The site on this DUF2442 domain-containing protein from Sphingobacterium poses a mixed chemical problem. Aromatic and aliphatic side chains lie beside acidic and basic ones, so a binder has to cover nonpolar surface while accommodating charges of both signs. The binder here is a 93-residue minibinder that meets the site with its second and third helices. All structures and binding effects described here are computed predictions, not measurements.

Target sequence: METPLPIKDLILFRLYTGKPIFELEIFENFTEDLTFLLEEKMIVPLNKYIQFDYPYDFELTERGLKHLFR

Starting binder sequence: MEEVREATEEEKKELEKEVDEVEEEVKELLAEEEISPATKKAMIADLSDKALKLLRRVKKVNLPELSQRLVNAGRQLFEAFIAVGRVYMAEKQ

Each round compares a variant with the parent sequence, the best design up to that point. Substitutions are always in the binder.

## Round 1: F78R

For the F78R variant, the predicted strength of binding shrinks sharply. In the parent sequence, F78 on helix 3 rests against target L5, D9, F13 and L68; with arginine, the binder cannot be placed reliably. Burying a charge among these mostly nonpolar residues probably costs more than D9 could repay.

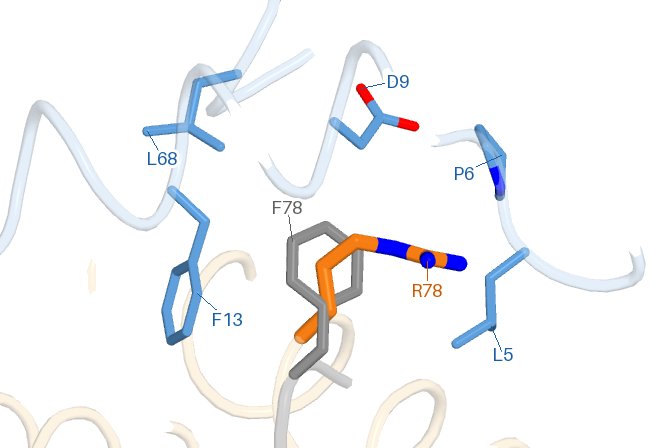
F78R beside target L5, P6, D9, F13 and L68, with the old side chain gray, the new one orange and target residues blue. Only one of the repeated predictions is pictured each time, with dashes for its possible hydrogen bonds; some don't hold up in repeat predictions, and the text doesn't count them.

## Round 2: R75Q

The R75Q variant roughly keeps its predicted affinity and is not carried forward. R75 on helix 3 hydrogen-bonds to the backbone of target T3 and touches P4 and L5. Glutamine retains the L5 contact and bonds to target E2 instead, suggesting that one polar link can replace another here.

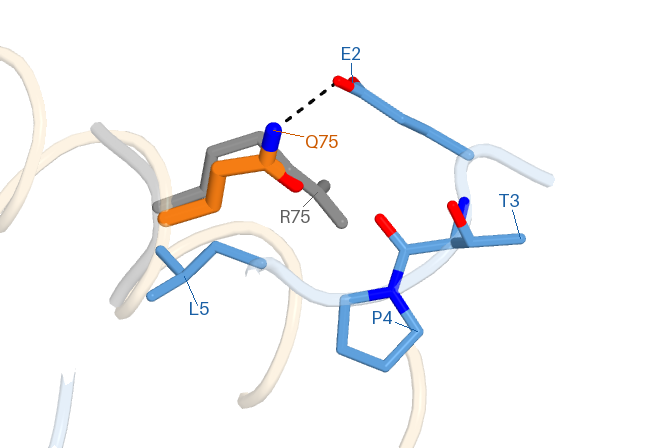
R75Q with target E2, T3, P4 and L5.

## Round 3: F81Q

In mutant F81Q, modelled target binding is greatly diminished. F81 on helix 3 nestles among target F13, Y16, T17 and F69, whereas the variant yields no dependable complex. A smaller, polar amide is presumably a poor substitute for a ring in this aromatic cluster.

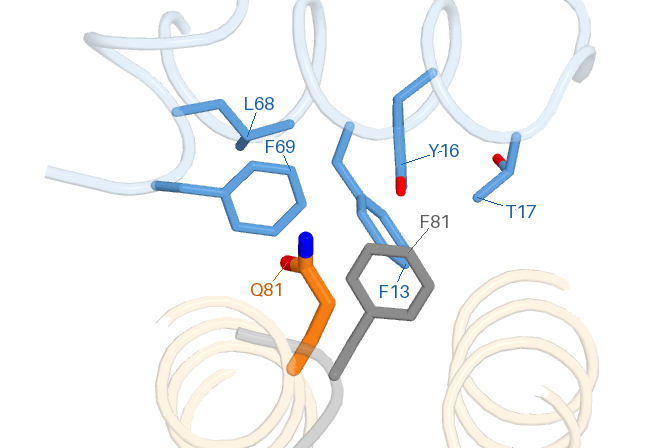
F81Q with target F13, Y16, T17, L68 and F69.

## Round 4: D46E/D49Y

With D46E/D49Y in place, the binder is predicted to fall far short of the parent sequence. On helix 2, D46 forms a salt bridge with target K19, and D49 another with target R14. The variant's binding mode is unresolved. Tyrosine removes one charge and glutamate repositions the other; either could be responsible.

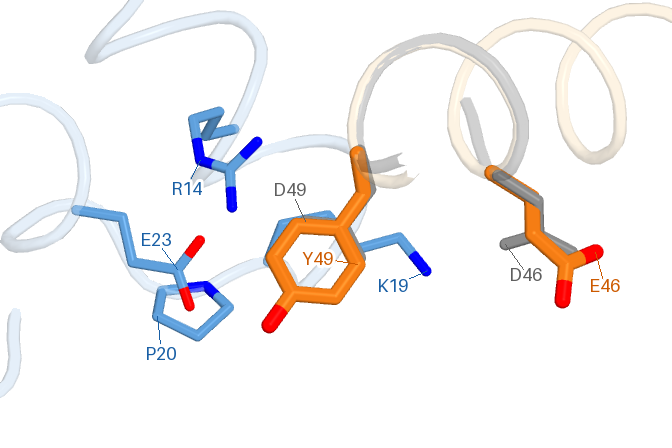
D46E/D49Y laid onto the parent's pose, with target R14, K19, P20 and E23.

## Round 5: L52Y

For the L52Y variant, computed binding strength drops steeply. L52 on helix 2 fits against target R14, E23 and L24, and no trustworthy arrangement emerges with tyrosine. The space may be too tight for a long, rigid ring.

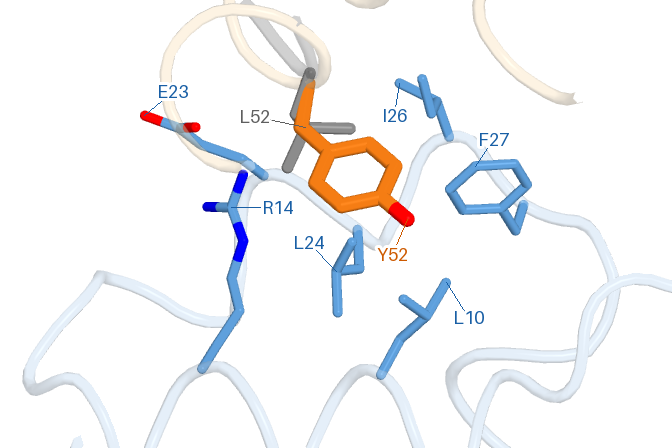
L52Y with target L10, R14, E23, L24, I26 and F27.

## Round 6: L52S/K59F

The L52S/K59F variant loses much of its predicted affinity. Serine removes most of the nonpolar bulk at position 52, while phenylalanine replaces a helix 2 lysine that lies against target I26. The variant's contacts are uncertain, and the two effects cannot be separated.

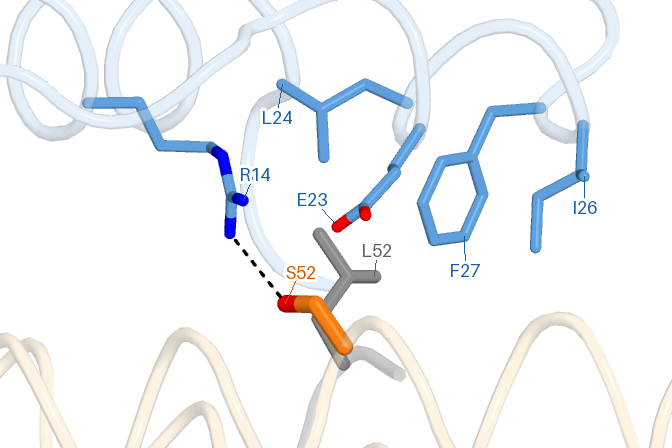
L52S with target R14, E23, L24, I26 and F27.

## Round 7: R56D/Q68K

In mutant R56D/Q68K, predicted target binding is severely diminished, with no well-defined complex. R56 on helix 2 hydrogen-bonds to the backbone of target E23 and leans on E23 and I26, while Q68 on helix 3 only grazes target E2. Aspartate cannot donate that bond and might repel E23, making it the likelier cause, although the pairing leaves this open.

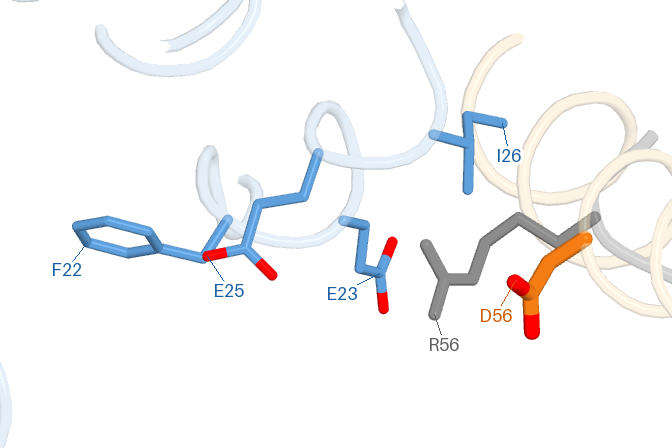
R56D with target F22, E23, E25 and I26.

## Round 8: D49E/K59I

With D49E/K59I in place, the binder is expected to underperform the parent sequence by a wide margin. Its position on the target becomes uncertain. Glutamate keeps the charge that pairs with target R14 but could bring it nearer the acidic E23; isoleucine puts a branched side chain where lysine meets target I26. Neither is tested alone.

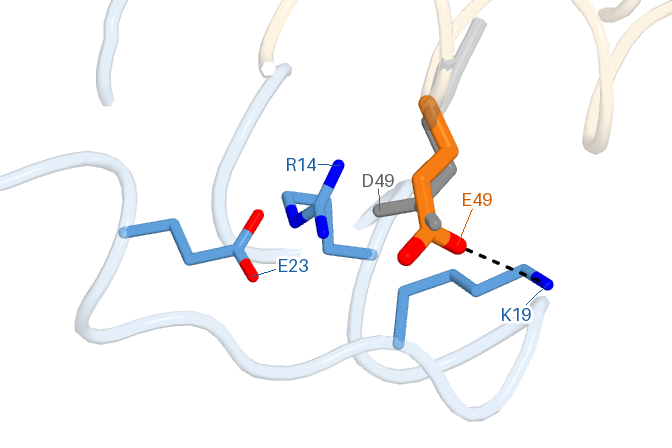
D49E with target R14, K19 and E23.

## Round 9: R75P

For the R75P variant, the modelled strength of binding shrinks. Proline still touches target P4 and L5 but loses the bond to T3 and, unlike glutamine, makes no replacement. It may also distort helix 3.

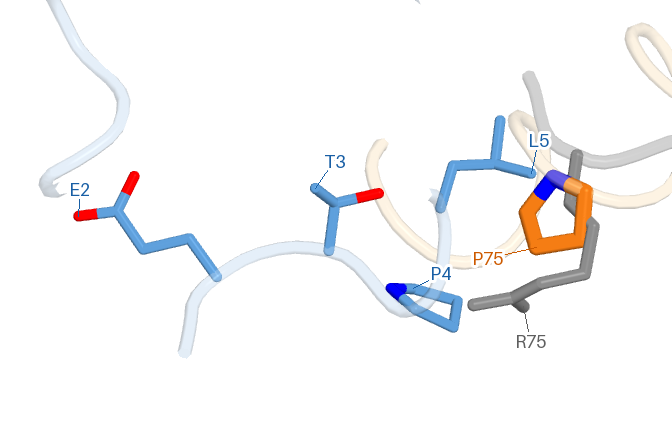
R75P with target E2, T3, P4 and L5.

## Round 10: L52F/I82W

The L52F/I82W variant suffers a large loss of predicted affinity and has no reliable docked structure. Both substitutions enlarge aliphatic residues already in contact: L52 beside target L24, and I82 on helix 3 beside target L68 and F69. Crowding at either is plausible.

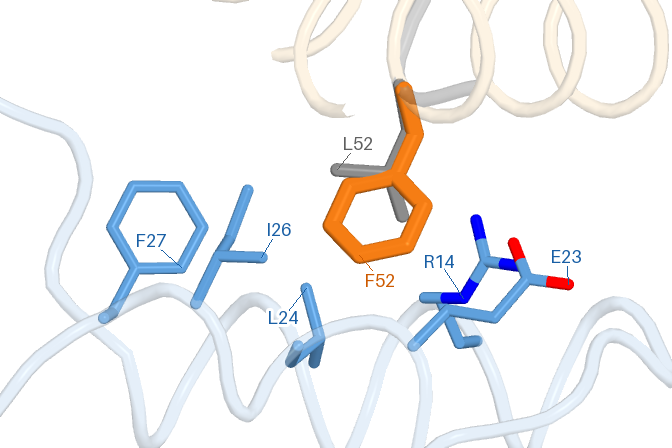
L52F laid onto the parent's pose, with target R14, E23, L24, I26 and F27.

## Round 11: F78H

In mutant F78H, computed target binding is strongly diminished, and the interface cannot be resolved. Histidine keeps a ring but is smaller and more polar than phenylalanine. As with arginine, the result suggests that target L5, F13 and L68 need a hydrophobic partner.

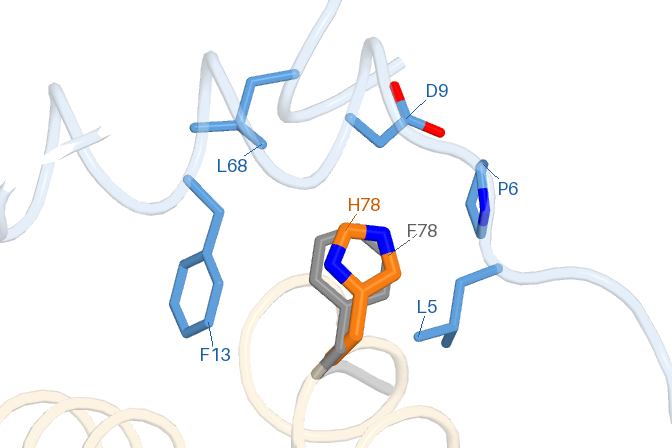
F78H with target L5, P6, D9, F13 and L68.

## Round 12: R86K

With R86K in place, the binder is predicted to outbind the parent sequence, and the substitution is carried forward. On helix 3, lysine keeps arginine's hydrogen bond to the backbone of target R70 but gives up its contact with F69. Binder M89 also parts from target L65. These contacts do not explain the gain.

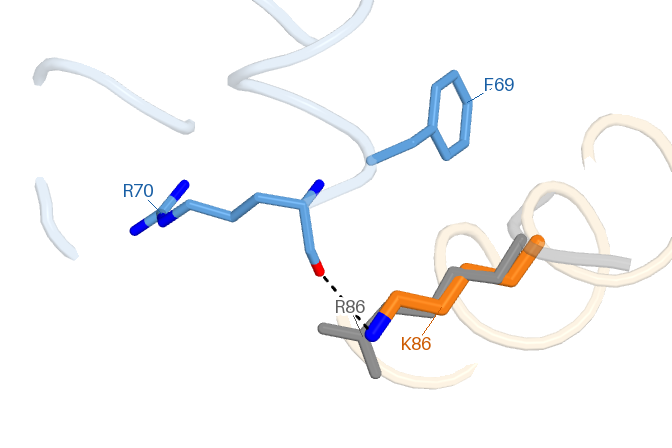
R86K with target F69 and R70.

## Round 13: R56D/F78Y

For the R56D/F78Y variant, predicted binding strength falls sharply, and no credible complex results. The pair removes the arginine that bonds to target E23 and adds a hydroxyl to the ring beside target F13. This round alone cannot apportion the loss.

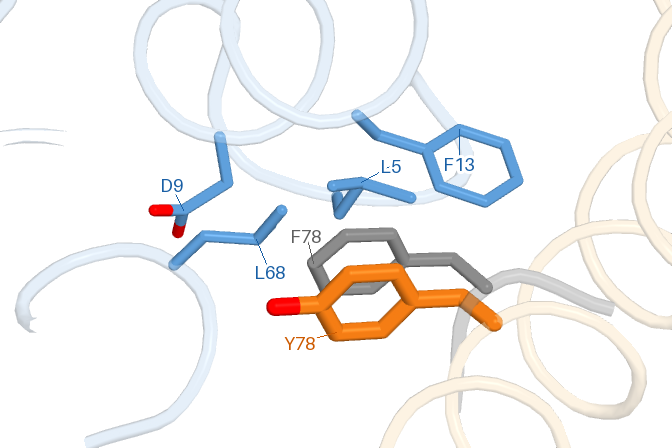
F78Y with target L5, D9, F13 and L68.

## Round 14: F78Y

The F78Y variant loses predicted affinity. Tyrosine stays against target D9 and F13 but leaves L5 and L68, perhaps because its hydroxyl resists burial. Binder K53 also loses its salt bridge with target E23 and its proximity to the like-charged R14. The loss is milder than in round 13, implying that R56D adds harm there.

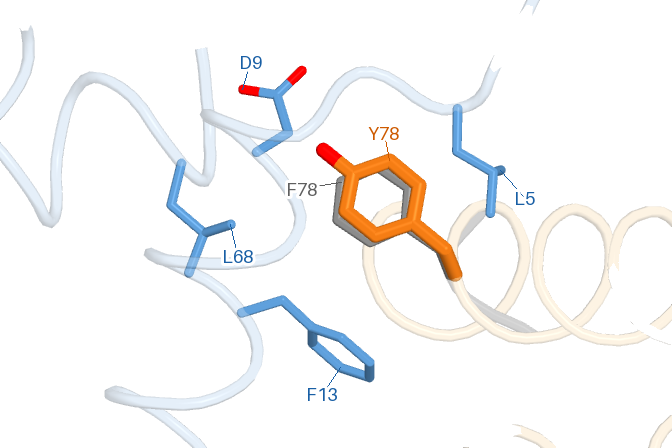
F78Y with target L5, D9, F13 and L68.

## Round 15: S48F

In mutant S48F, predicted target binding is greatly enhanced, and the substitution joins R86K in the parent sequence. S48 on helix 2 touches only target F13, whereas phenylalanine reaches L10, F13 and R14, probably filling underused nonpolar space.

Nearby, binder F78 gains contact with target P6 and L10, and binder D49 settles against target R14. Binder L52 and K53 part from R14, and K53 loses its salt bridge with target E23, which therefore seems dispensable.

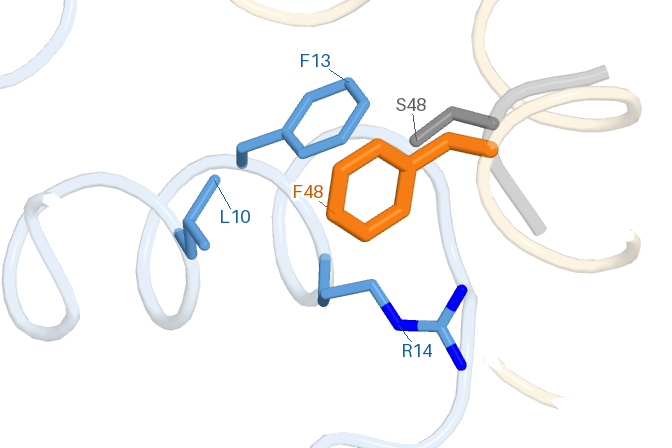
S48F with target L10, F13 and R14.

## Round 16: R56F

With R56F in place, the binder is modelled as underperforming the parent sequence. Phenylalanine lies against target I26 and F27 but forfeits the backbone bond to E23. Binder F48 shifts from target R14 toward P4 and L5, binder D49 sits less closely against R14, and binder L52 trades E23 for R14. The new nonpolar contacts apparently do not make up for the polar anchor.

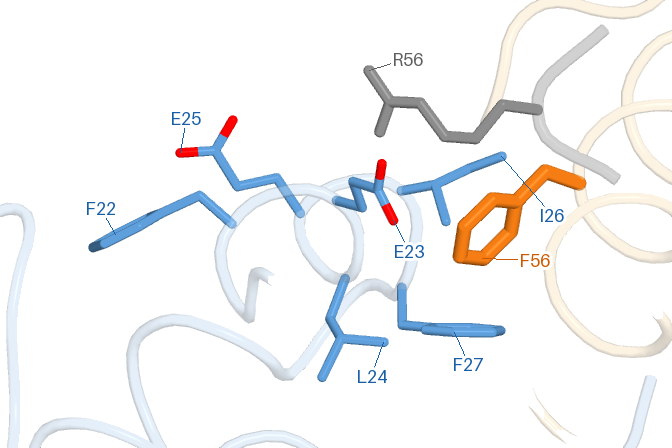
R56F with target F22, E23, L24, E25, I26 and F27.

## Round 17: K41M/V71E

For the K41M/V71E variant, the predicted strength of binding grows, and both substitutions are kept. On helix 2, K41 scarcely reaches target Y16, whereas methionine rests on target F69. On helix 3, glutamate preserves valine's contact with target L5. Methionine suits an aromatic neighbour and may contribute, but neither substitution is isolated.

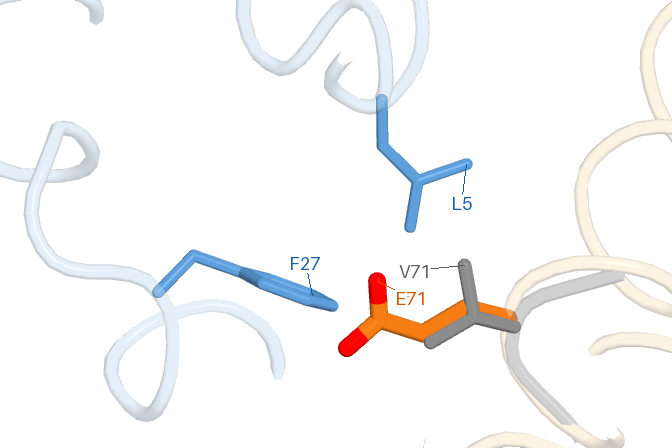
V71E with target L5 and F27.

## The design and its interface

The best design overall is K41M/S48F/V71E/R86K, predicted to bind far better than the start.

Final binder sequence: MEEVREATEEEKKELEKEVDEVEEEVKELLAEEEISPATKMAMIADLFDKALKLLRRVKKVNLPELSQRLENAGRQLFEAFIAVGKVYMAEKQ

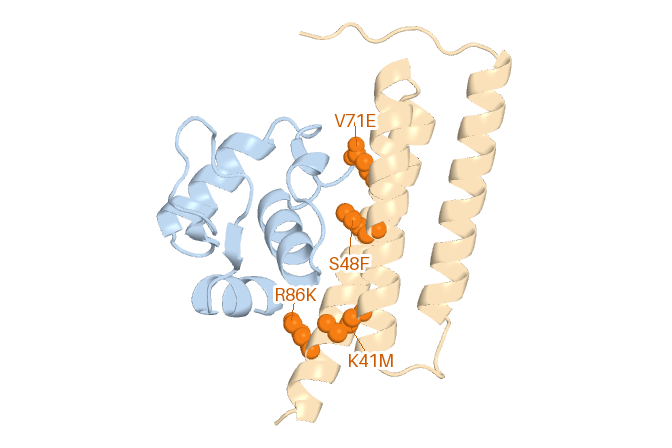
The whole final complex, with the target pale blue, the binder pale orange and side chains that differ from the start as orange spheres.

The predictions favor a hydrophobic centre of phenylalanines at binder positions 48, 78 and 81, gathered around target F13. Beside it, binder M41, I82 and M89 cover target F69, and binder L52 and L55 meet target L24, I26 and F27. The favored polar contacts are salt bridges from binder D46 and D49 to target K19 and R14, and hydrogen bonds to the target backbone from binder R56, R75 and K86. Glutamine serves about equally at 75, and lysine is preferred to arginine at 86.

The predictions disfavor added polarity at 78 or 81, even a hydroxyl at 78, along with tyrosine at 52, proline at 75, and aspartate or phenylalanine at 56. They also argue for caution with other changes at 52 and with changes at 46, 49, 59 and 82, although that evidence comes only from paired substitutions.